Fitting a minibinder to a greasy patch with a charged rim

Oily side chains gain from being buried, while charged ones need water or an opposite charge nearby. One helical face of a DUF2383 domain-containing protein from Dyadobacter presents both kinds: a patch of methionine, isoleucine and leucine, bordered by arginine, lysine and glutamate. A binder has to cover the first while accommodating the second.

The target sequence: MENLHQFVSDIVRLWSLHQYRESLYKQAMTLENLGSLRRSCSQGYMISILFKKEILWIYDQVKSTLDDGDIQNCKMKQGLHTIIFSSEDESSITDMILEQENKTIRLYKSLLTNINLTHDASEILSEHLEKLNDINFNLKNQLIAKMPASQFIIQNAVA

The starting design, a 71-residue minibinder: MSDEKVEKARERLLKLAKRLKGSPYAVFIYEILDSGPIYPSYGDDDDLEEFLEDAAEYVEDRIRFRRRRRR

A model of the two together, with the target as the first chain:
Amino acid sequence: MENLHQFVSDIVRLWSLHQYRESLYKQAMTLENLGSLRRSCSQGYMISILFKKEILWIYDQVKSTLDDGDIQNCKMKQGLHTIIFSSEDESSITDMILEQENKTIRLYKSLLTNINLTHDASEILSEHLEKLNDINFNLKNQLIAKMPASQFIIQNAVA
Amino acid sequence: MSDEKVEKARERLLKLAKRLKGSPYAVFIYEILDSGPIYPSYGDDDDLEEFLEDAAEYVEDRIRFRRRRRR
Repeated sequence: MENLHQFVSDIVRLWSLHQYRESLYKQAMTLENLGSLRRSCSQGYMISILFKKEILWIYDQVKSTLDDGDIQNCKMKQGLHTIIFSSEDESSITDMILEQENKTIRLYKSLLTNINLTHDASEILSEHLEKLNDINFNLKNQLIAKMPASQFIIQNAVA
Repeated sequence: MSDEKVEKARERLLKLAKRLKGSPYAVFIYEILDSGPIYPSYGDDDDLEEFLEDAAEYVEDRIRFRRRRRR
């Protein structure tokens, strides 16, 4: 209805976040000495691509109800992102990834309250959010496992 | 030498894509199979096989959710 344009715009933004995630994971997993983070990056890369395809499917269903002018302002554009890693240590890369994951999760949470969601779109986006929460949990656990024991104990005692 | 495990995993993905023709999962599979980016990132055939098997597992999981949804 009145917010259909905003809904489609948010879907395109979500697709773009996954395109950035795809680039981030792909480039991160080429770095040396990532240990277990490399497989997490490989999985994140794969999942980003899969989610882009499902979001494109949602977009294609919704765009058929829009005027050509509205579609012109809400287009998905394939592109490559060059990622600049300020530090190549595992914890720094994990923090960088978590920042993007949290941004993406916040957009999903916002989208899932949108009145324009079809039942099918809502189910797909909910499944994405569930998977992204799992990824977030696993990445946080990997970060904690890499902390020095004294640093971990101090942080938990204060919290 | 290309490992038989890697070729078996590729064949599994191709069979899935054929079954899922016209779906976003077929497009995903072809992108995974046509993409060269994973080869420079992996050190051996076991890692590549694992990647391809994970892709197949993710597709199988999504199919299971969609069947349940459409029931």

Every structure and binding change described here is a computer prediction, not an experimental observation.

The binder lays its second and third helices across the target's Met46, Ile47, Ile49 and Leu50, with the connecting loop off to one side. Each step makes two replacements in the reference, meaning the best design so far. Replaced residues always belong to the binder, and the residues they touch belong to the target.

We begin with Tyr42 to Lys and Glu50 to Arg. The loop tyrosine hydrogen-bonds to the target's Ser42, and the glutamate forms a salt bridge with Arg39. Carrying both replacements, the binder is predicted to bind about as well as the reference, which stays. The lysine finds no steady partner, and the arginine sits against Arg39 despite their like charges. Neither original interaction seems essential here.

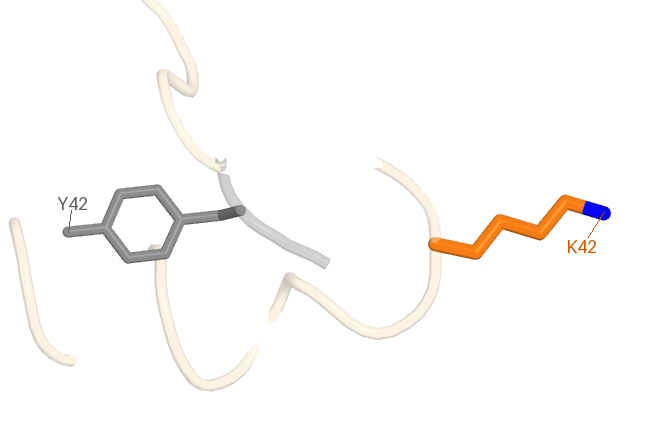
Tyr42 to Lys, with the old binder overlaid on the new pose and no target residue near enough to draw; close-ups show old side chains in gray, new ones in orange and target residues in blue. Here and below, any dashes link polar atoms that lie close in one sampled model; the discussion ignores those that don't recur across predictions.

Next come Arg62 to Gln and Arg66 to Leu, in the third helix. Arg62 lies against Leu50 and pairs with Glu54 and Glu127, while Arg66 grazes Trp57. This variant is modelled as much the weaker binder. It has no reliable placement on the target, so its contacts cannot be read. Removing two positive charges beside an acidic region may contribute.

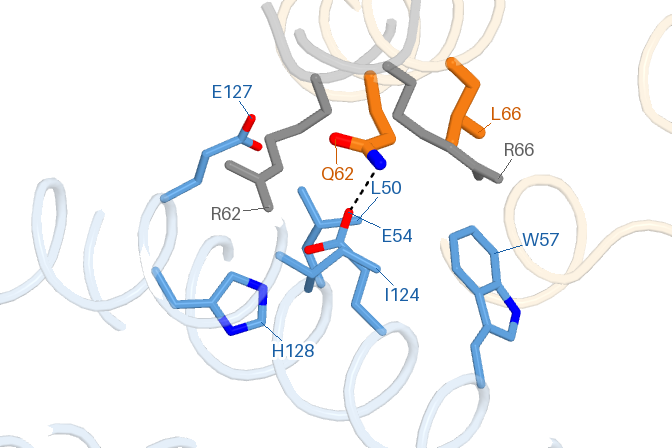
Arg62 to Gln and Arg66 to Leu, near the target's Leu50, Glu54, Trp57 and Glu127.

In the same helix, Asp54 goes to Glu and Arg69 to Lys. The aspartate pairs with Arg39, hydrogen-bonds to Gln43 and touches Met46; the arginine pairs with Glu123. The computed bottom line is binding essentially unaffected. Both salt bridges and the hydrogen bond survive, probably because each replacement keeps its charge.

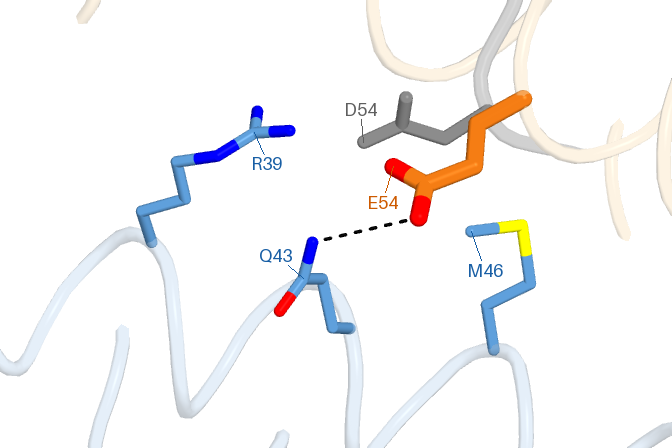
Asp54 to Glu, with the target's Arg39, Gln43 and Met46.

The following step takes Glu31 to Ser and Glu50 to Gln. Glu31, in the second helix, touches Ile49 and pairs with Lys53, close to the like-charged Glu22. Glu50 pairs with Arg39. With these replacements, predicted binding is severely impaired, and no dependable pose emerges. Since position 50 has already tolerated a charge reversal, suspicion leans toward position 31, though neither is tested alone.

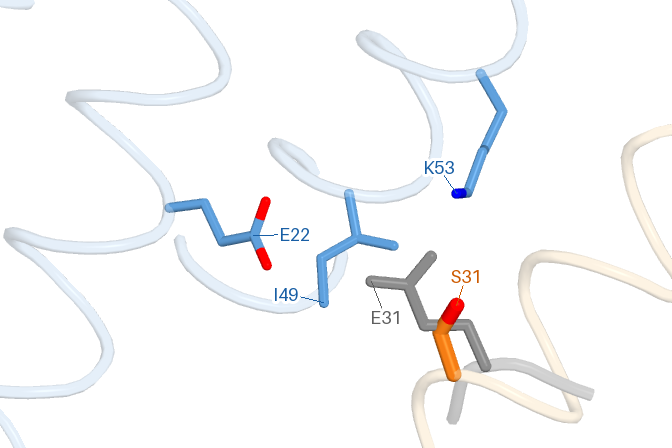
Glu31 to Ser, beside the target's Glu22, Ile49 and Lys53.

Now Arg62 becomes Ala and Phe65 becomes Ser. The arginine reaches Leu50, Glu54 and Glu127, and the phenylalanine rests on Glu127. This variant is predicted to be the stronger binder and becomes the reference. Ala62 only skims the two glutamates, while Ser65 still meets Glu127. Arg62's salt bridges are therefore dispensable in this setting and cannot alone explain the earlier loss. A small polar residue may suit the acidic surface better than a phenyl ring.

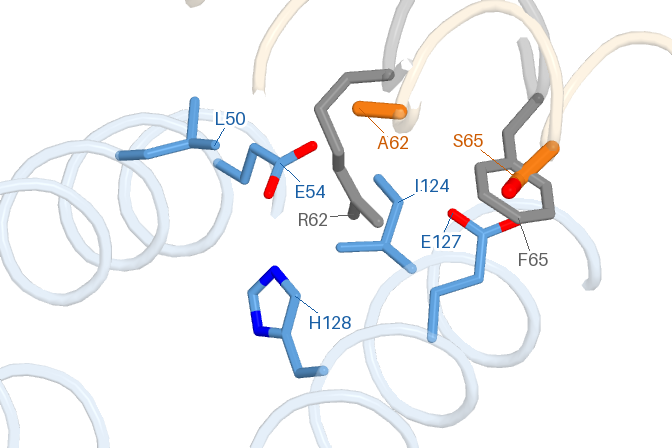
Arg62 to Ala and Phe65 to Ser, near the target's Leu50, Glu54 and Glu127.

Tyr25 to Leu comes with Tyr39 to Phe. Tyr25, in the second helix, lies against Leu50 and Glu54 and hydrogen-bonds to the latter; Tyr39, in the loop, touches Met29. The upshot is far poorer predicted binding. Phe39 keeps its contact, but Leu25 holds only Leu50, and the binder's Pro24 leaves Lys53. Tyr25 is the likelier loss, since its ring and hydroxyl can serve an oily and a charged neighbor at once.

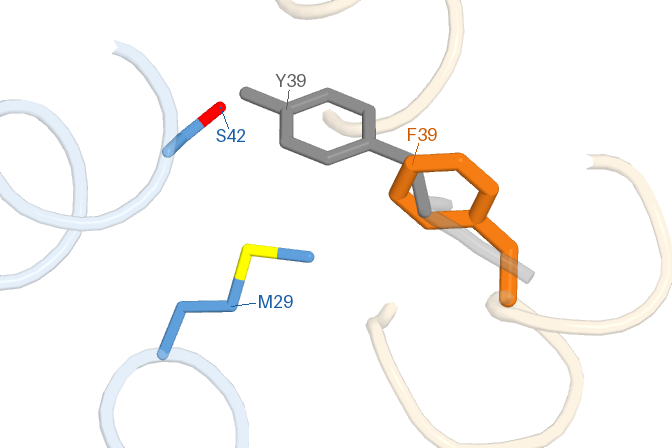
Tyr39 to Phe, with the target's Met29 and Ser42.

The next replacements are Gly43 to Ile and Tyr58 to Leu. The loop glycine has no steady contact, while the tyrosine lies on Met46 and Ile47. Carrying them, the binder improves in predicted binding, and both go forward. Ile43 just brushes Arg38, whereas Leu58 keeps both oily contacts and adds Leu50. A branched aliphatic side chain plausibly fits the patch better than a ring, although Ile43 may share the credit.

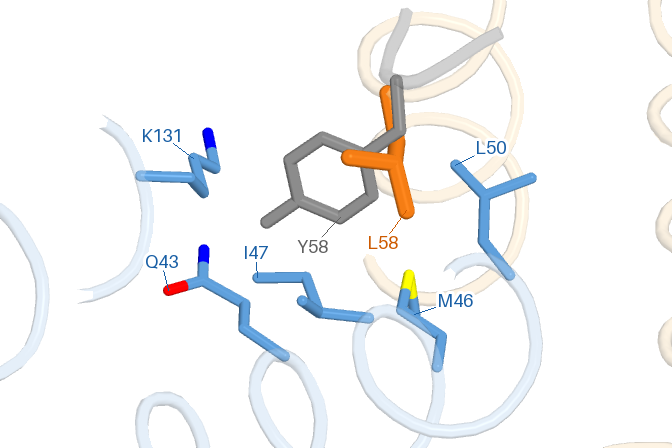
Tyr58 to Leu, among the target's Gln43, Met46, Ile47 and Leu50.

At the start of the loop, Ile38 goes to Tyr and Tyr39 to Val. The isoleucine touches Lys26, Met29 and Tyr45, and the tyrosine now leans on Arg38. The variant is modelled as neither stronger nor weaker. Tyr38 has no lasting contact and Val39 only grazes Met29 and Tyr45, so this edge appears forgiving.

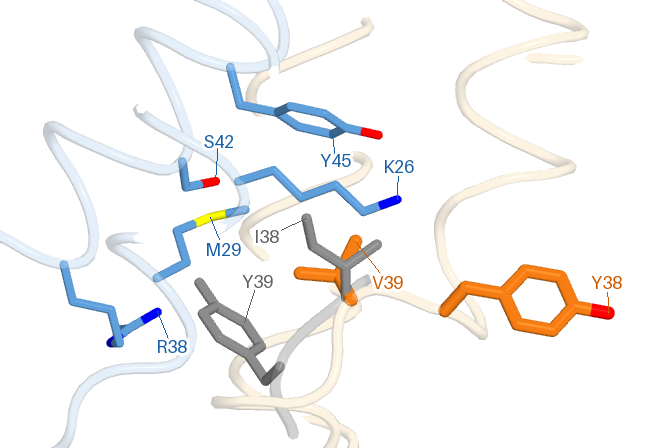
Ile38 to Tyr and Tyr39 to Val, near the target's Lys26, Met29, Arg38 and Tyr45.

Then come Leu58 to Phe and Arg66 to Glu. The leucine spans Met46, Ile47 and Leu50, and the arginine rests on Ile124. The computed result is much poorer binding. Phe58 meets Gln43, Met46 and Ile47 but misses Leu50, as tyrosine did, and Glu66 has no steady partner. The ring may fit less well, and a negative charge near the target's glutamates may add to the cost.

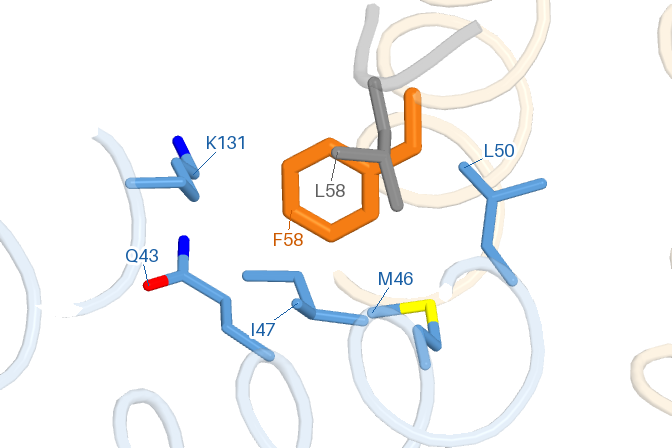
Leu58 to Phe, with the target's Gln43, Met46, Ile47 and Leu50.

Ile38 to Glu is paired with Asp44 to Ser. The isoleucine touches Lys26, Met29 and Tyr45, while the loop aspartate holds nothing on the target. So altered, the binder is about unchanged in predicted binding. Glu38 skims Lys26 and Thr30, and Ser44 stays clear. Again, the contacts of position 38 seem to count for little.

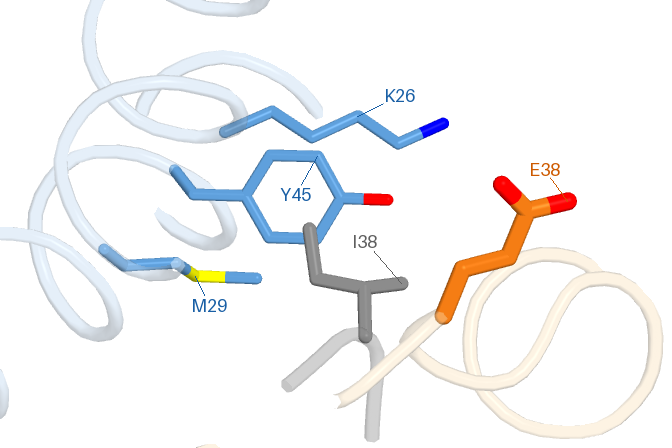
Ile38 to Glu, near the target's Lys26, Met29 and Tyr45.

Another step takes Phe28 to Ser and Arg66 to Asn. Phe28 reaches from the second helix onto Met46, Ile49 and Leu50; Arg66 touches Ile124. This variant is expected to be by far the weaker binder. Ser28 scarcely reaches the patch, Asn66 makes no steady contact, and the binder's Leu58 loses Leu50. Serine is probably too small and polar to cover this surface.

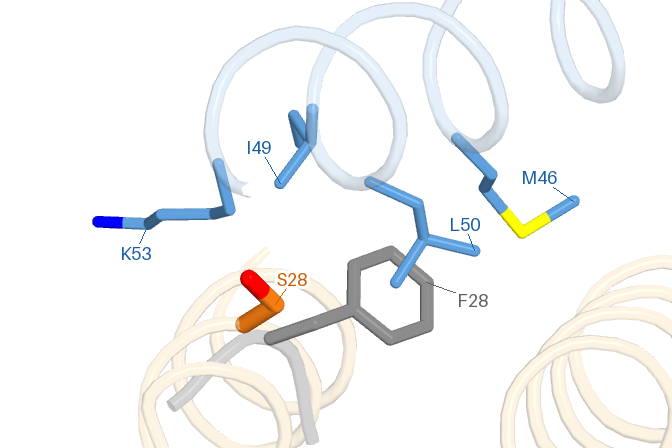
Phe28 to Ser, facing the target's Met46, Ile49, Leu50 and Lys53.

Phe28 to Leu is tried with Ile32 to Val. The phenylalanine covers Met46, Ile49 and Leu50, and the isoleucine, a helical turn away, lightly touches the first two. The bottom line is a large drop in predicted binding. Leu28 loses Met46, as does the binder's Asp54, although Val32 touches it. Shrinking two neighbors together may leave the core underfilled.

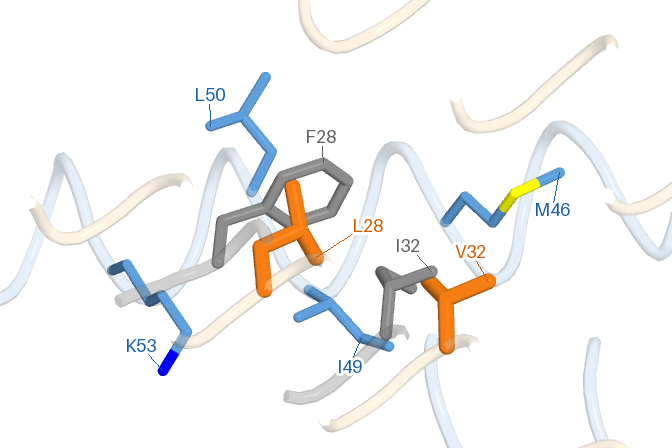
Phe28 to Leu and Ile32 to Val, with the target's Met46, Ile49, Leu50 and Lys53.

Next, Glu31 becomes Val and Ile38 becomes Leu. The glutamate pairs with Lys53 near Glu22, and the isoleucine touches Lys26, Met29 and Tyr45. With this pair, modelled binding is impaired. Val31 touches Ile49 but cannot form a salt bridge, and Leu38 loses Met29. Position 38 has tolerated bolder changes, so the lost charge at 31 is the likelier cause.

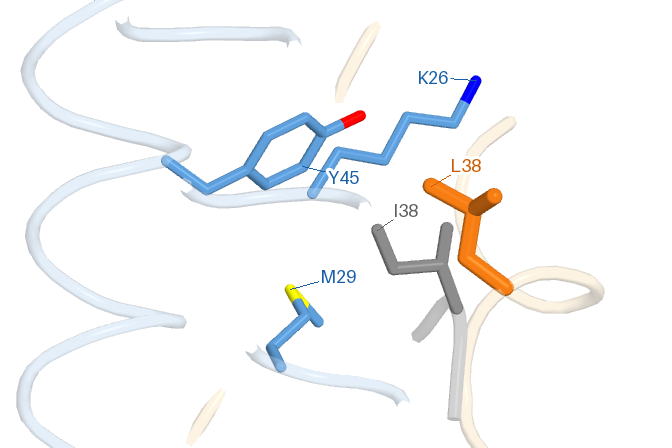
Ile38 to Leu, beside the target's Lys26, Met29 and Tyr45.

Val27 to Glu comes with Tyr39 to Leu. The valine, in the second helix, rests against Lys53, and the tyrosine against Arg38. The variant is computed to be the stronger binder and takes over as the reference. Glu27 stays against Lys53, without a clear salt bridge, and Leu39 settles on Met29. Elsewhere, the binder's Pro24 gains Trp57 and its Ser35 hydrogen-bonds to Tyr45. An acid near lysine and a leucine on methionine are both sensible matches, and either could be responsible.

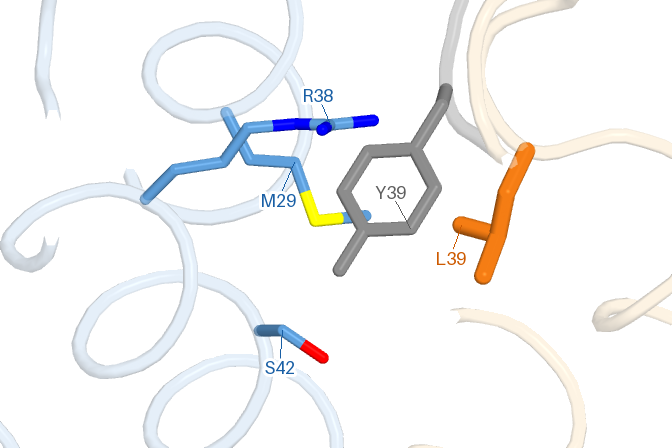
Tyr39 to Leu, with the target's Met29, Arg38 and Ser42.

Now Pro24 goes to Ile and Asp47 to Glu. The proline touches Lys53, Glu54 and Trp57, while the aspartate just reaches Arg38. The net prediction is binding about unaffected. Ile24 gives up Trp57, and the longer Glu47 forms a salt bridge with Arg38. These changes may offset each other, or both may be minor.

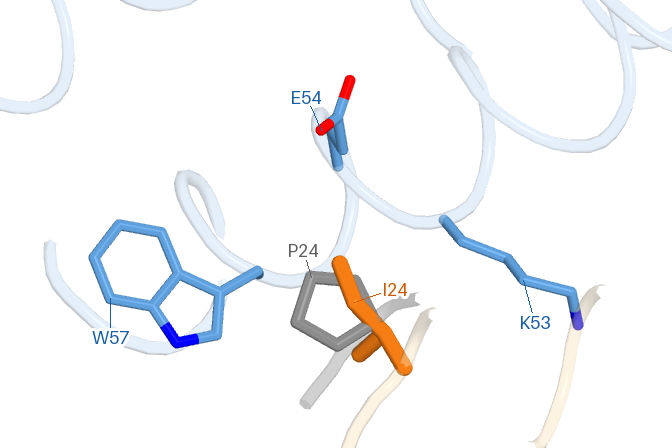
Pro24 to Ile, near the target's Lys53, Glu54 and Trp57.

Tyr42 to Leu accompanies Arg69 to Asn. Here the tyrosine touches Arg38 and hydrogen-bonds to the backbone of Met29, and the arginine pairs with Glu127 and Glu130. Carrying both, the binder is predicted to match the reference. Neither new residue keeps a steady contact. Polar interactions at the rim compete with water, which may explain their low value.

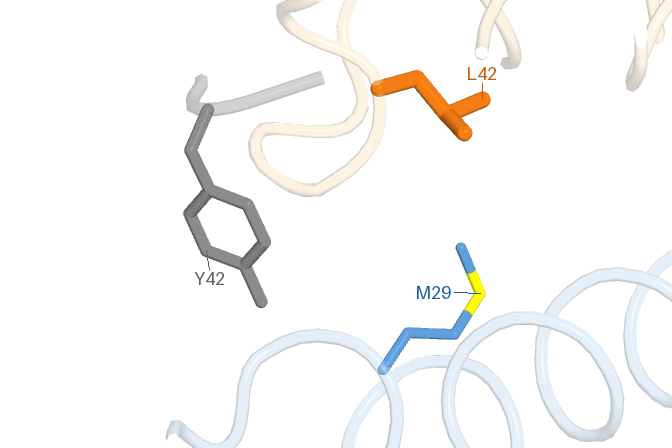
Tyr42 to Leu, with the old binder overlaid on the new pose near the target's Met29.

Phe28 to Leu returns, this time with Arg66 to Met. The phenylalanine covers Met46, Ile49 and Leu50; the arginine touches Ile124 and now pairs with Glu54. This variant is modelled as neither stronger nor weaker. Leu28 trades Met46 for Lys53, Met66 has no steady partner, and the binder's Glu27 gains a salt bridge to Lys53. Leucine can evidently serve at 28, so its earlier setback may reflect Val32 or the different reference. Arg66 also looks dispensable here.

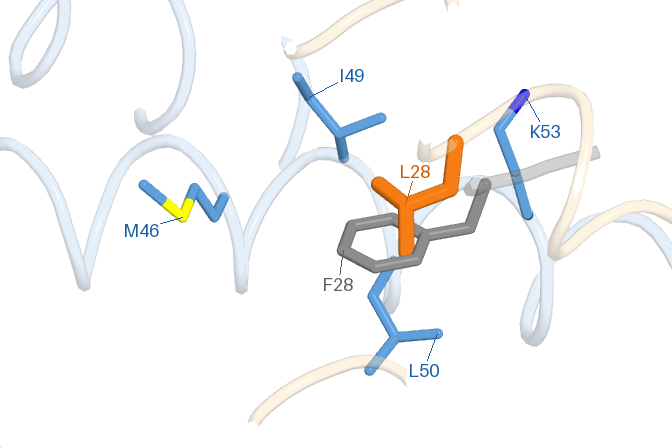
Phe28 to Leu, with the target's Met46, Ile49, Leu50 and Lys53.

Then Phe28 becomes Trp and Ile38 becomes Thr. The phenylalanine sits on the oily patch, while the isoleucine now only grazes Lys26. The computed verdict is far poorer binding. Trp28 keeps the old contacts, adds Lys53 and hydrogen-bonds to the backbone of Met46, while Thr38 has no steady contact. However, the binder's Pro24 loses Lys53 and Trp57, and its Tyr25 no longer lies against Glu54. The larger ring may be levering this end of the helix away.

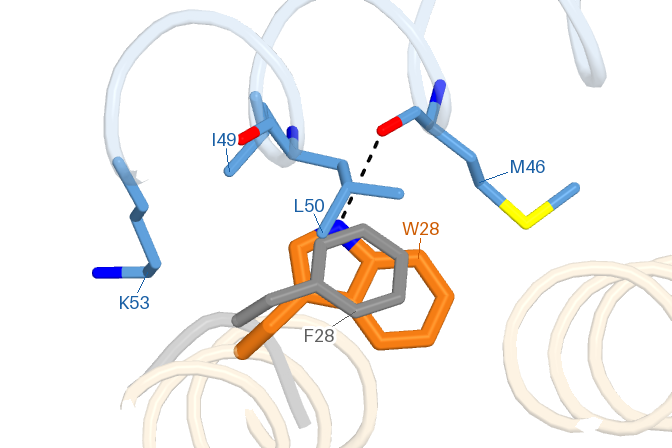
Phe28 to Trp, against the target's Met46, Ile49, Leu50 and Lys53.

Phe28 to Ile is combined with Glu50 to Asn. The phenylalanine covers Met46, Ile49 and Leu50, and the glutamate pairs with Arg39. With these replacements, the binder is impaired in predicted binding. Ile28 touches the same residues as the tolerated leucine, so its contacts do not explain the difference. Asn50 loses its salt bridge, and Lys53 switches its pairing from the binder's Glu31 to Glu27. Isoleucine's branch near the backbone may also suit this helix less well.

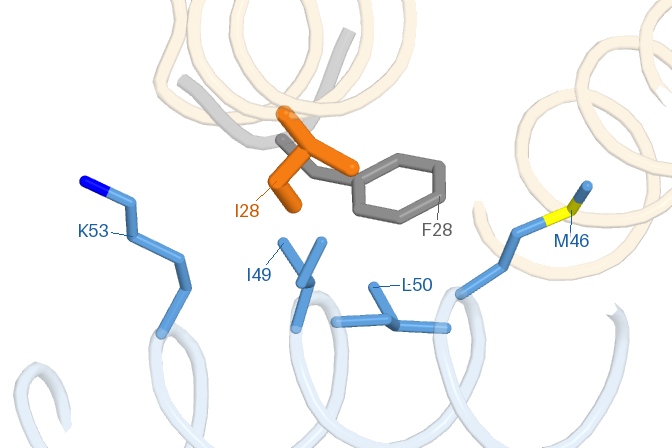
Phe28 to Ile, with the target's Met46, Ile49, Leu50 and Lys53.

The best design carries Val27 to Glu, Tyr39 to Leu, Gly43 to Ile, Tyr58 to Leu, Arg62 to Ala and Phe65 to Ser. It is predicted to bind far better than the start, with a confidently modelled interface.

Its sequence: MSDEKVEKARERLLKLAKRLKGSPYAEFIYEILDSGPILPSYIDDDDLEEFLEDAAELVEDAIRSRRRRRR

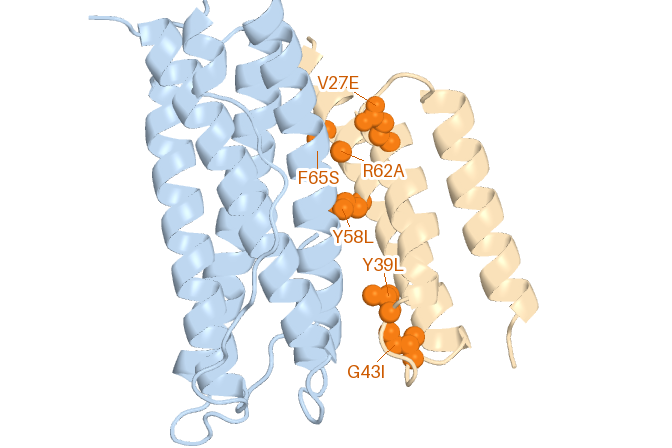
The final complex, with the target in pale blue, the binder in pale orange and side chains that differ from the start as orange spheres.

What the predictions favor against this target is well-fitted cover for its Met46, Ile47, Ile49 and Leu50. On the binder, that means leucine rather than a ring at 58 and phenylalanine, or in one setting leucine, at 28, supported by Ile32 and Phe51. Beside this core, they favor Tyr25 reaching the target's Leu50 and Glu54, and Glu31 paired with its Lys53. An acid at binder position 54, either Asp or Glu, keeps hold of the target's Arg39 and Gln43. Glu27, Leu39, Ile43 and small residues at 62 and 65 all belong to favored pairs, though their individual shares are unknown.

Binder positions 38, 42 and 69 look permissive, and an extra salt bridge at the rim does not guarantee a predicted gain. The changes to avoid, each judged alongside a second replacement, are serine, tryptophan or isoleucine at 28, shrinking 28 and 32 together, phenylalanine at 58, an acid at 66, and giving up Tyr25 or the charge of Glu31.